# Mutating a minibinder against a Microgenomates polymerase beta domain

The target was a polymerase beta domain protein from the Microgenomates group.

Target sequence: MRAVDKEEIKKRITENKDKLREFGVTKIGVFGSYVRNEQKKDSDIDLLVNFEEGKKTYRNFYNLAAFAEEVLGAEVDLLTPQSVSPYILPHIEKDIDYVQITN

Starting binder: NEEEREYIFRIIKYFPALLPYKPGQPPAEELAEKILEKYGLNLEKILEELRRIAKARGEEGEKAFEELVEFLKDQ

Computed backbone of the complex, before any changes:
């Protein structure tokens, strides 16, 4: 079932912390239309993901993306801080809403 | 088949998002659209293009491509 807003997205992420830790995720941030409550019914969910050192691998990224789409019931746009322009990243981080996965 | 198509599409969509940022390069989503438009789901040609793109992103890009290849061997 599709997550309809930021609150539901964060809830489902929190409910699945153990699995996310298996992929090496340290935190996940919601940004874009969902963080601004401007999402439409068919909006992709924008997520910024941090991995612990040595865990940012294609296998973990692929499995994380597939898992996130299943859990959230929607397509996700999954980014890492390293793949985002340093001129854009600060603007994303102004509005981003993080869920901490590890302490 | 449908599972194979989804698998290949996810490679096109997700791999560019692991590459380090490079000024003047299109965002990962735009790269995915261009690759799909040009090569469809021809995995061999897709991998050749991803390798070229990854090499242009330096050591981190080349490492990411090696990880993609290792992932595919496990499938």
């Amino acid at each position: 079932m599709r997550a309809v807003d930021k609150e539901e997205i964060k809830k489902r992420i929190t409910e699945n912390k153990d699995k996310l830790r298996e992929f090496g995720v340290t935190k996940i941030g919601v940004f874009g239309s969902y963080v601004r409550n401007e999402q439409k019914k068919d909006s992709d969910i924008d997520l910024l993901v941090n991995f612990e050192e040595g865990k940012k691998t294609y296998r973990n990224f692929y499995n994380l993306a597939a898992f996130a789409e299943e859990v959230l019931g929607a397509e996700v746009d999954l980014l890492t801080p390293q793949s985002v322009s340093p001129y854009i990243l600060p603007h994303i981080e102004k509005d981003i809403d993080y869920v901490q996965i590890t302490n | 088949n449908e599972e194979e198509r989804e698998y290949i599409f996810r490679i096109i969509k997700y791999f560019p998002a692991l590459l380090p940022y490079k000024p003047g390069q299109p965002p990962a989503e735009e790269l995915a659209e261009k690759i799909l438009e040009k090569y469809g789901l021809n995995l061999e040609k897709i991998l050749e293009e991803l390798r070229r793109i990854a090499k242009a992103r330096g050591e981190e890009g080349e490492k990411a491509f090696e990880e993609l290849v290792e992932f595919l061997k496990d499938q």

All structures and binding outcomes here were predicted by computation, and none was measured.

Step 1. Next to the starting design, which was the first parent, the R10→H variant was predicted to bind equally well. In the binder's first helix, R10 had packed against target Y62 and formed a salt bridge with target E69. Histidine, shorter and mostly uncharged, kept only the packing. Binder K13 also gave up target E69 and paired with target D77, so these ion pairs seemed replaceable. The parent stayed.

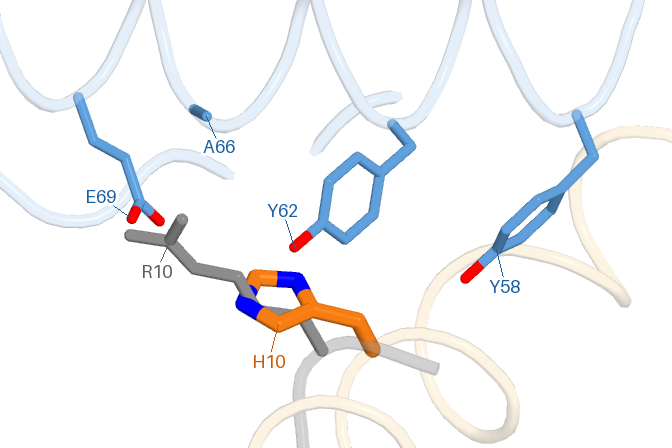
R10→H near target Y62 and E69, with the old side chain gray, the new one orange and target residues blue. Dashes in these pictures mark polar contacts in a single prediction; the discussion ignores those that don't recur across predictions.

Step 2. Looked at F15→R, also in helix 1. The predicted call was a large reduction in binding. F15 had rested against target Y58, and the arginine variant could not be placed reliably on the target. Putting a charge where two aromatic rings had met was a plausible cause. The mutation was dropped.

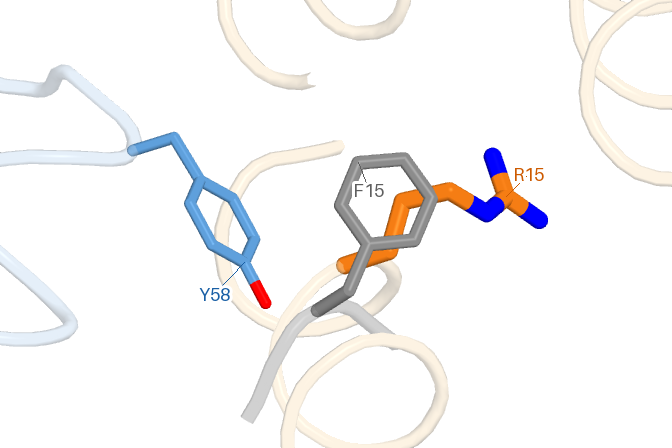
F15→R beside target Y58.

Step 3. For I11→Y, predicted binding persisted essentially unchanged from the parent. I11 had only grazed target Y58. The tyrosine packed against target Y62, and its backbone hydrogen-bonded to target Y58. However, binder R10 came off target Y62 and binder K13 lost its bridge to target E69, perhaps cancelling the gain. I11 was retained.

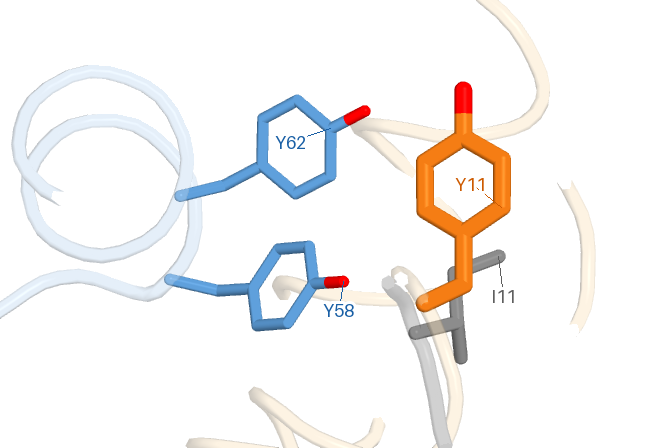
I11→Y with target Y58 and Y62.

Step 4. Binding was assessed for Y21→K, and the variant was predicted to bind less strongly than the parent. From the loop after helix 1, Y21 had lain across target S83, V84, S85 and P86. Lysine preserved the backbone-to-backbone hydrogen bond with target Q82 but none of that packing, suggesting that a thin, flexible chain could not replace the flat ring. The parent stayed.

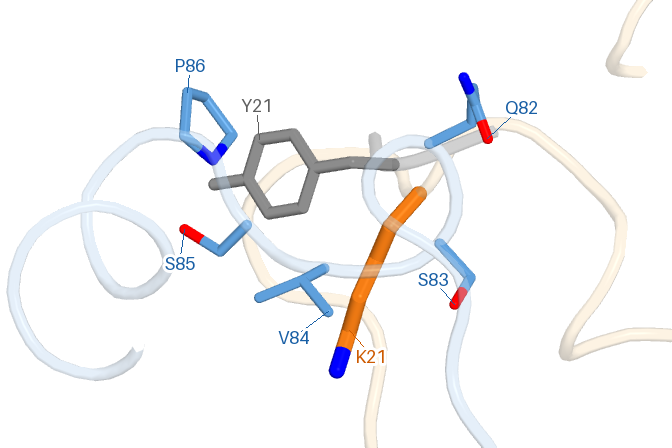
Y21→K along target Q82 to P86.

Step 5. With E60→R, E67→K and L68→N present in helix 4, the binder's predicted hold loosened greatly. In the parent, E60 had paired with target K56, E67 had contacted target T57 and the backbone of Y58, and L68 had packed against that tyrosine. No dependable complex emerged for the variant. Charge reversal near target K56 and the loss of a hydrophobic partner for target Y58 were both possible causes, but could not be separated. All three were discarded.

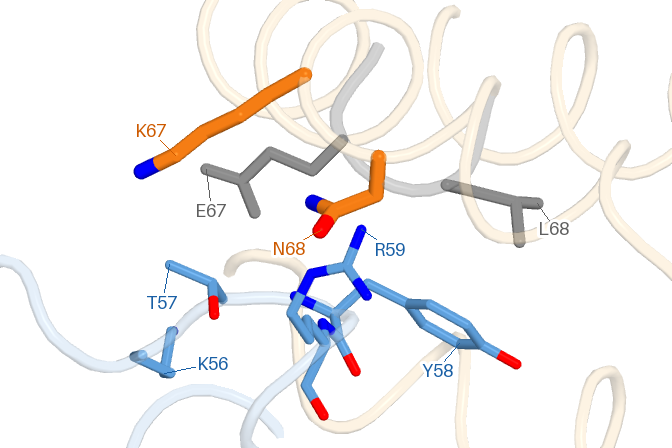
L68→N and E67→K near target K56 to R59, with the variant laid onto the parent's pose.

Step 6. Compared with the parent, the F71→E variant bound about equally well in the prediction. This helix 4 phenylalanine had packed against target Y58, R59 and Y62. Glutamate no longer reached target Y62, but kept the other contacts and formed a salt bridge with target R59, which may have made up for the lost ring. F71 was retained.

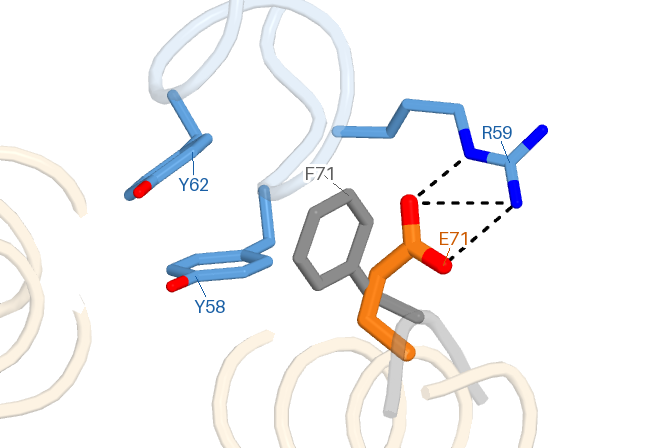
F71→E with target Y58, R59 and Y62.

Step 7. Looked at Y14→R in helix 1, where the predicted call was greatly enhanced binding. Y14 had packed against target F61, Y62 and A65 and hydrogen-bonded to target E69. Arginine kept that packing and turned the hydrogen bond into a salt bridge. The backbone of binder I11 gained a hydrogen bond to target Y58, while binder R10 and K13 shed some contacts. A flexible chain may have let the helix settle better than the rigid ring did, though the contacts alone did not establish whether shape or charge mattered. This became the parent.

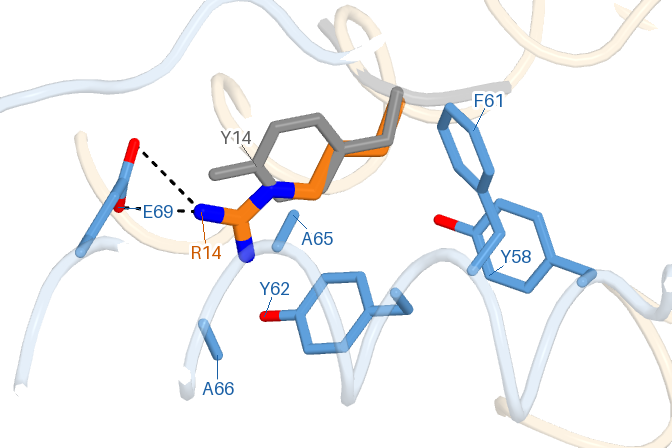
Y14→R among target F61, Y62, A65 and E69.

Step 8. For A64→I in helix 4, predicted binding deteriorated relative to the new parent. Alanine had lightly touched target Y58, and isoleucine merely brushed target K56 and Y58. Nearby, binder E67 packed against target Y58 but lost its hydrogen bond to that residue's backbone. The branched side chain may have nudged the helix out of position. A64 was retained.

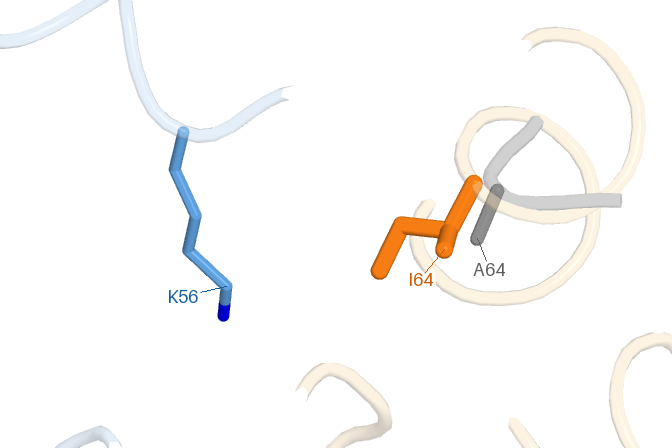
A64→I beside target K56.

Step 9. The Y21→M variant was assessed and predicted to bind far less strongly than the parent. Methionine made only glancing contact with target S83 and S85. The tyrosine's packing and its backbone hydrogen bond to target Q82 were gone, as was the bond from the backbone of binder A17 to target S83. Together with step 4, this suggested that the site needed a broad ring, and that hydrophobicity alone was insufficient. The mutation was dropped.

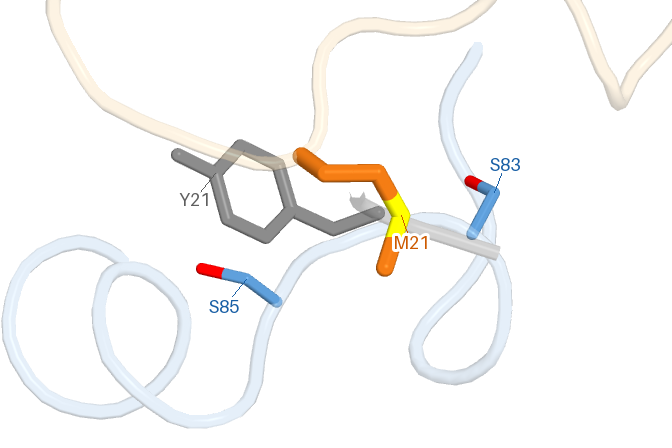
Y21→M near target S83 and S85, with the old binder laid onto the new pose.

Step 10. With Y7→H, L68→F and F71→V in place, the modelled hold on the target loosened sharply. Histidine lost the faint contact Y7 had made with target Y62, while F68 packed against target Y58 as leucine had. V71 kept target Y58 and R59 but fell short of Y62, and binder R14 came off target F61. Unlike the glutamate in step 6, valine offered no compensating salt bridge, but no single mutation could be blamed. None was kept.

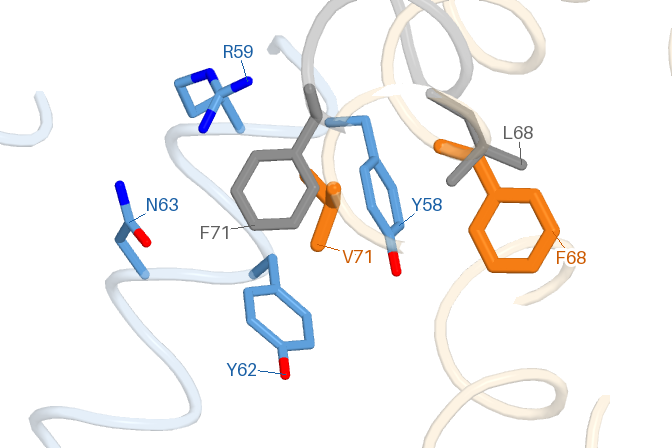
F71→V and L68→F facing target Y58, R59 and Y62.

Step 11. Next to the parent, the R14→I variant was computed to bind equally well. Isoleucine gave up the salt bridge with target E69 and the contact with A65, packing instead against target Y58, F61 and Y62. Binder R10 and I11 also closed onto target Y62. Hydrophobic packing could apparently stand in for the ion pair, so charge was unlikely to be the whole explanation for step 7. R14 was retained.

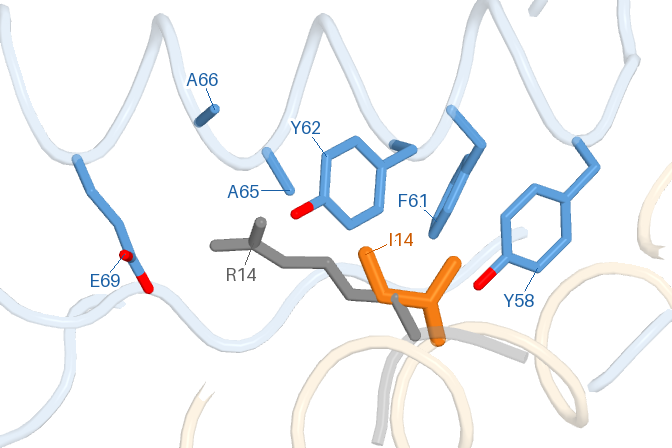
R14→I with target Y58, F61, Y62 and E69.

Step 12. Looked at L18→F, late in helix 1. The predicted call was enhanced binding. Leucine had packed against target K56, Y58 and F61, and phenylalanine extended this to target T57. The larger ring probably filled the aromatic-lined site more fully. Elsewhere, binder K13 engaged target E75 and the backbone of V76, while binder I11 lost its hydrogen bond and binder R14 left target F61. This became the parent.

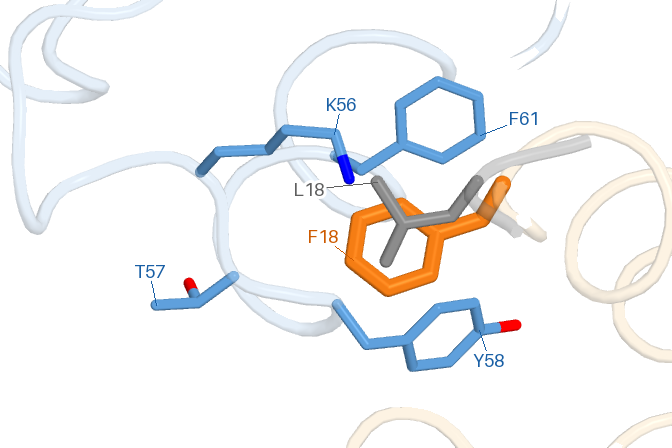
L18→F against target K56, T57, Y58 and F61.

Step 13. For R14→S, L19→K and F71→Q together, predicted binding deteriorated severely. R14 had covered target Y62, A65 and A66 and paired with E69, the binder's loop residue L19 had grazed target S83, and F71 had lain against target Y58, R59 and Y62. The variant found no convincing binding position. Serine was probably too small to replace the packing at 14, although either other mutation could have contributed. The set was discarded.

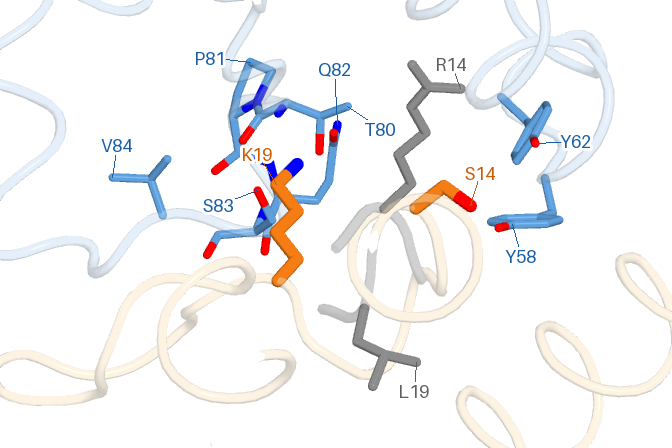
R14→S and L19→K near target Y58, Y62 and T80 to V84, with the variant laid onto the parent's pose.

Step 14. Binding was assessed for R14→L, and the variant was expected to bind about as strongly as the parent. Leucine packed against target F61, Y62 and A65 without arginine's bridge to E69. The backbone of binder F18 gained a hydrogen bond to target K56, while binder E60 lost its salt bridge to that lysine. As in step 11, a sizeable aliphatic side chain seemed sufficient. R14 stayed.

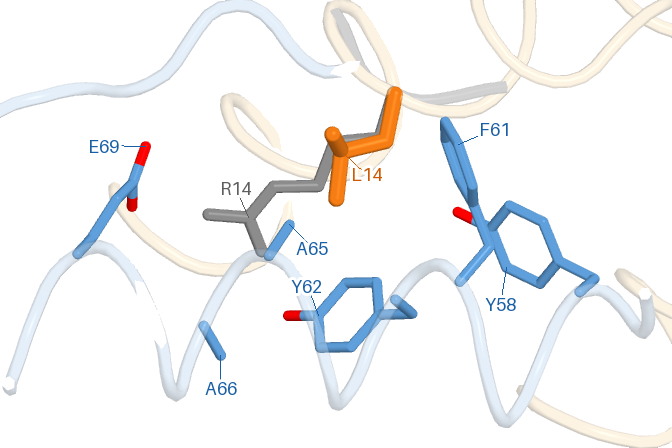
R14→L among target F61, Y62, A65 and E69.

Step 15. With P16→L, A56→E and E67→Q present, the binder's predicted hold tightened. Neither position 16 in helix 1 nor position 56 in helix 3 had lasting contact with the target, before or after. Q67 contacted target T57 and the backbone of Y58 just as glutamate had. Binder I11 regained its hydrogen bond to target Y58 and packed against Y62, while binder R10 and K13 lost contacts. Removing a proline may have steadied helix 1, but the contacts did not clearly explain the gain or single out a mutation. All three were carried forward.

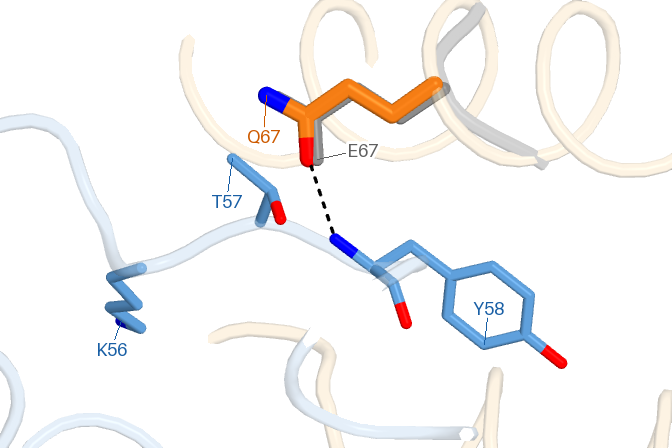
E67→Q beside target K56, T57 and Y58.

Step 16. Against that parent, the variant carrying P20→Y, Y21→S and L68→V was predicted to bind far worse. Y20 packed against target Q82, which proline had only skimmed, and V68 still touched target Y58. S21 kept the backbone bond to target Q82 and the packing on S83 and V84, but lost S85 and P86. This agreed with the earlier replacements of Y21, though its share of the loss was not isolated. The parent stayed.

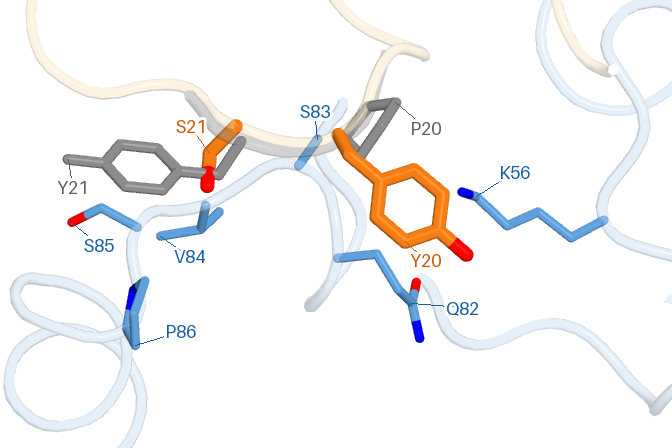
Y21→S and P20→Y along target Q82 to P86.

The best design came from step 15. It carried Y14→R, P16→L, L18→F, A56→E and E67→Q, and was predicted to bind far better than the start.

Final binder: NEEEREYIFRIIKRFLAFLPYKPGQPPAEELAEKILEKYGLNLEKILEELRRIAKERGEEGEKAFEQLVEFLKDQ

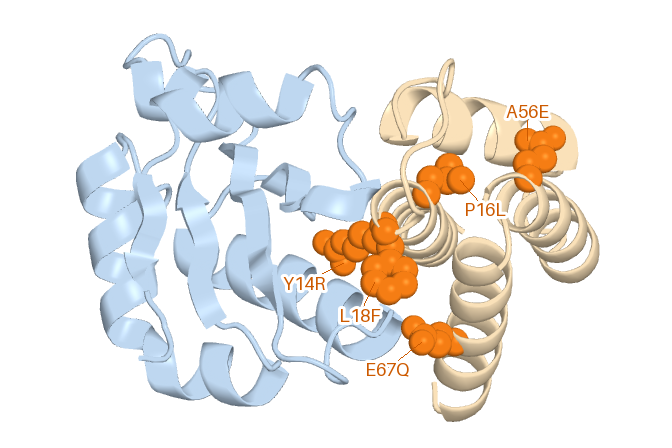
The final complex, with the target pale blue, the binder pale orange and the side chains that differ from the start as orange spheres.

Overall, the predictions favored close packing around target Y58, F61 and Y62, supplied by binder I11, F15, F18, L68 and F71. Position 18 did better with phenylalanine than leucine. Position 14 favored arginine over tyrosine, with isoleucine or leucine serving as well as arginine. Binder Y21 appeared to need its ring to cover target S83 to P86. Glutamine at 67 preserved the hydrogen bond to the backbone of target Y58, and position 71 tolerated a glutamate that paired with target R59. Salt bridges to target E69, E75 and D77 appeared more negotiable than the packing. The predictions argued against arginine at 15, a bulky branched residue at 64, flexible replacements for Y21, and changing several interface residues at once.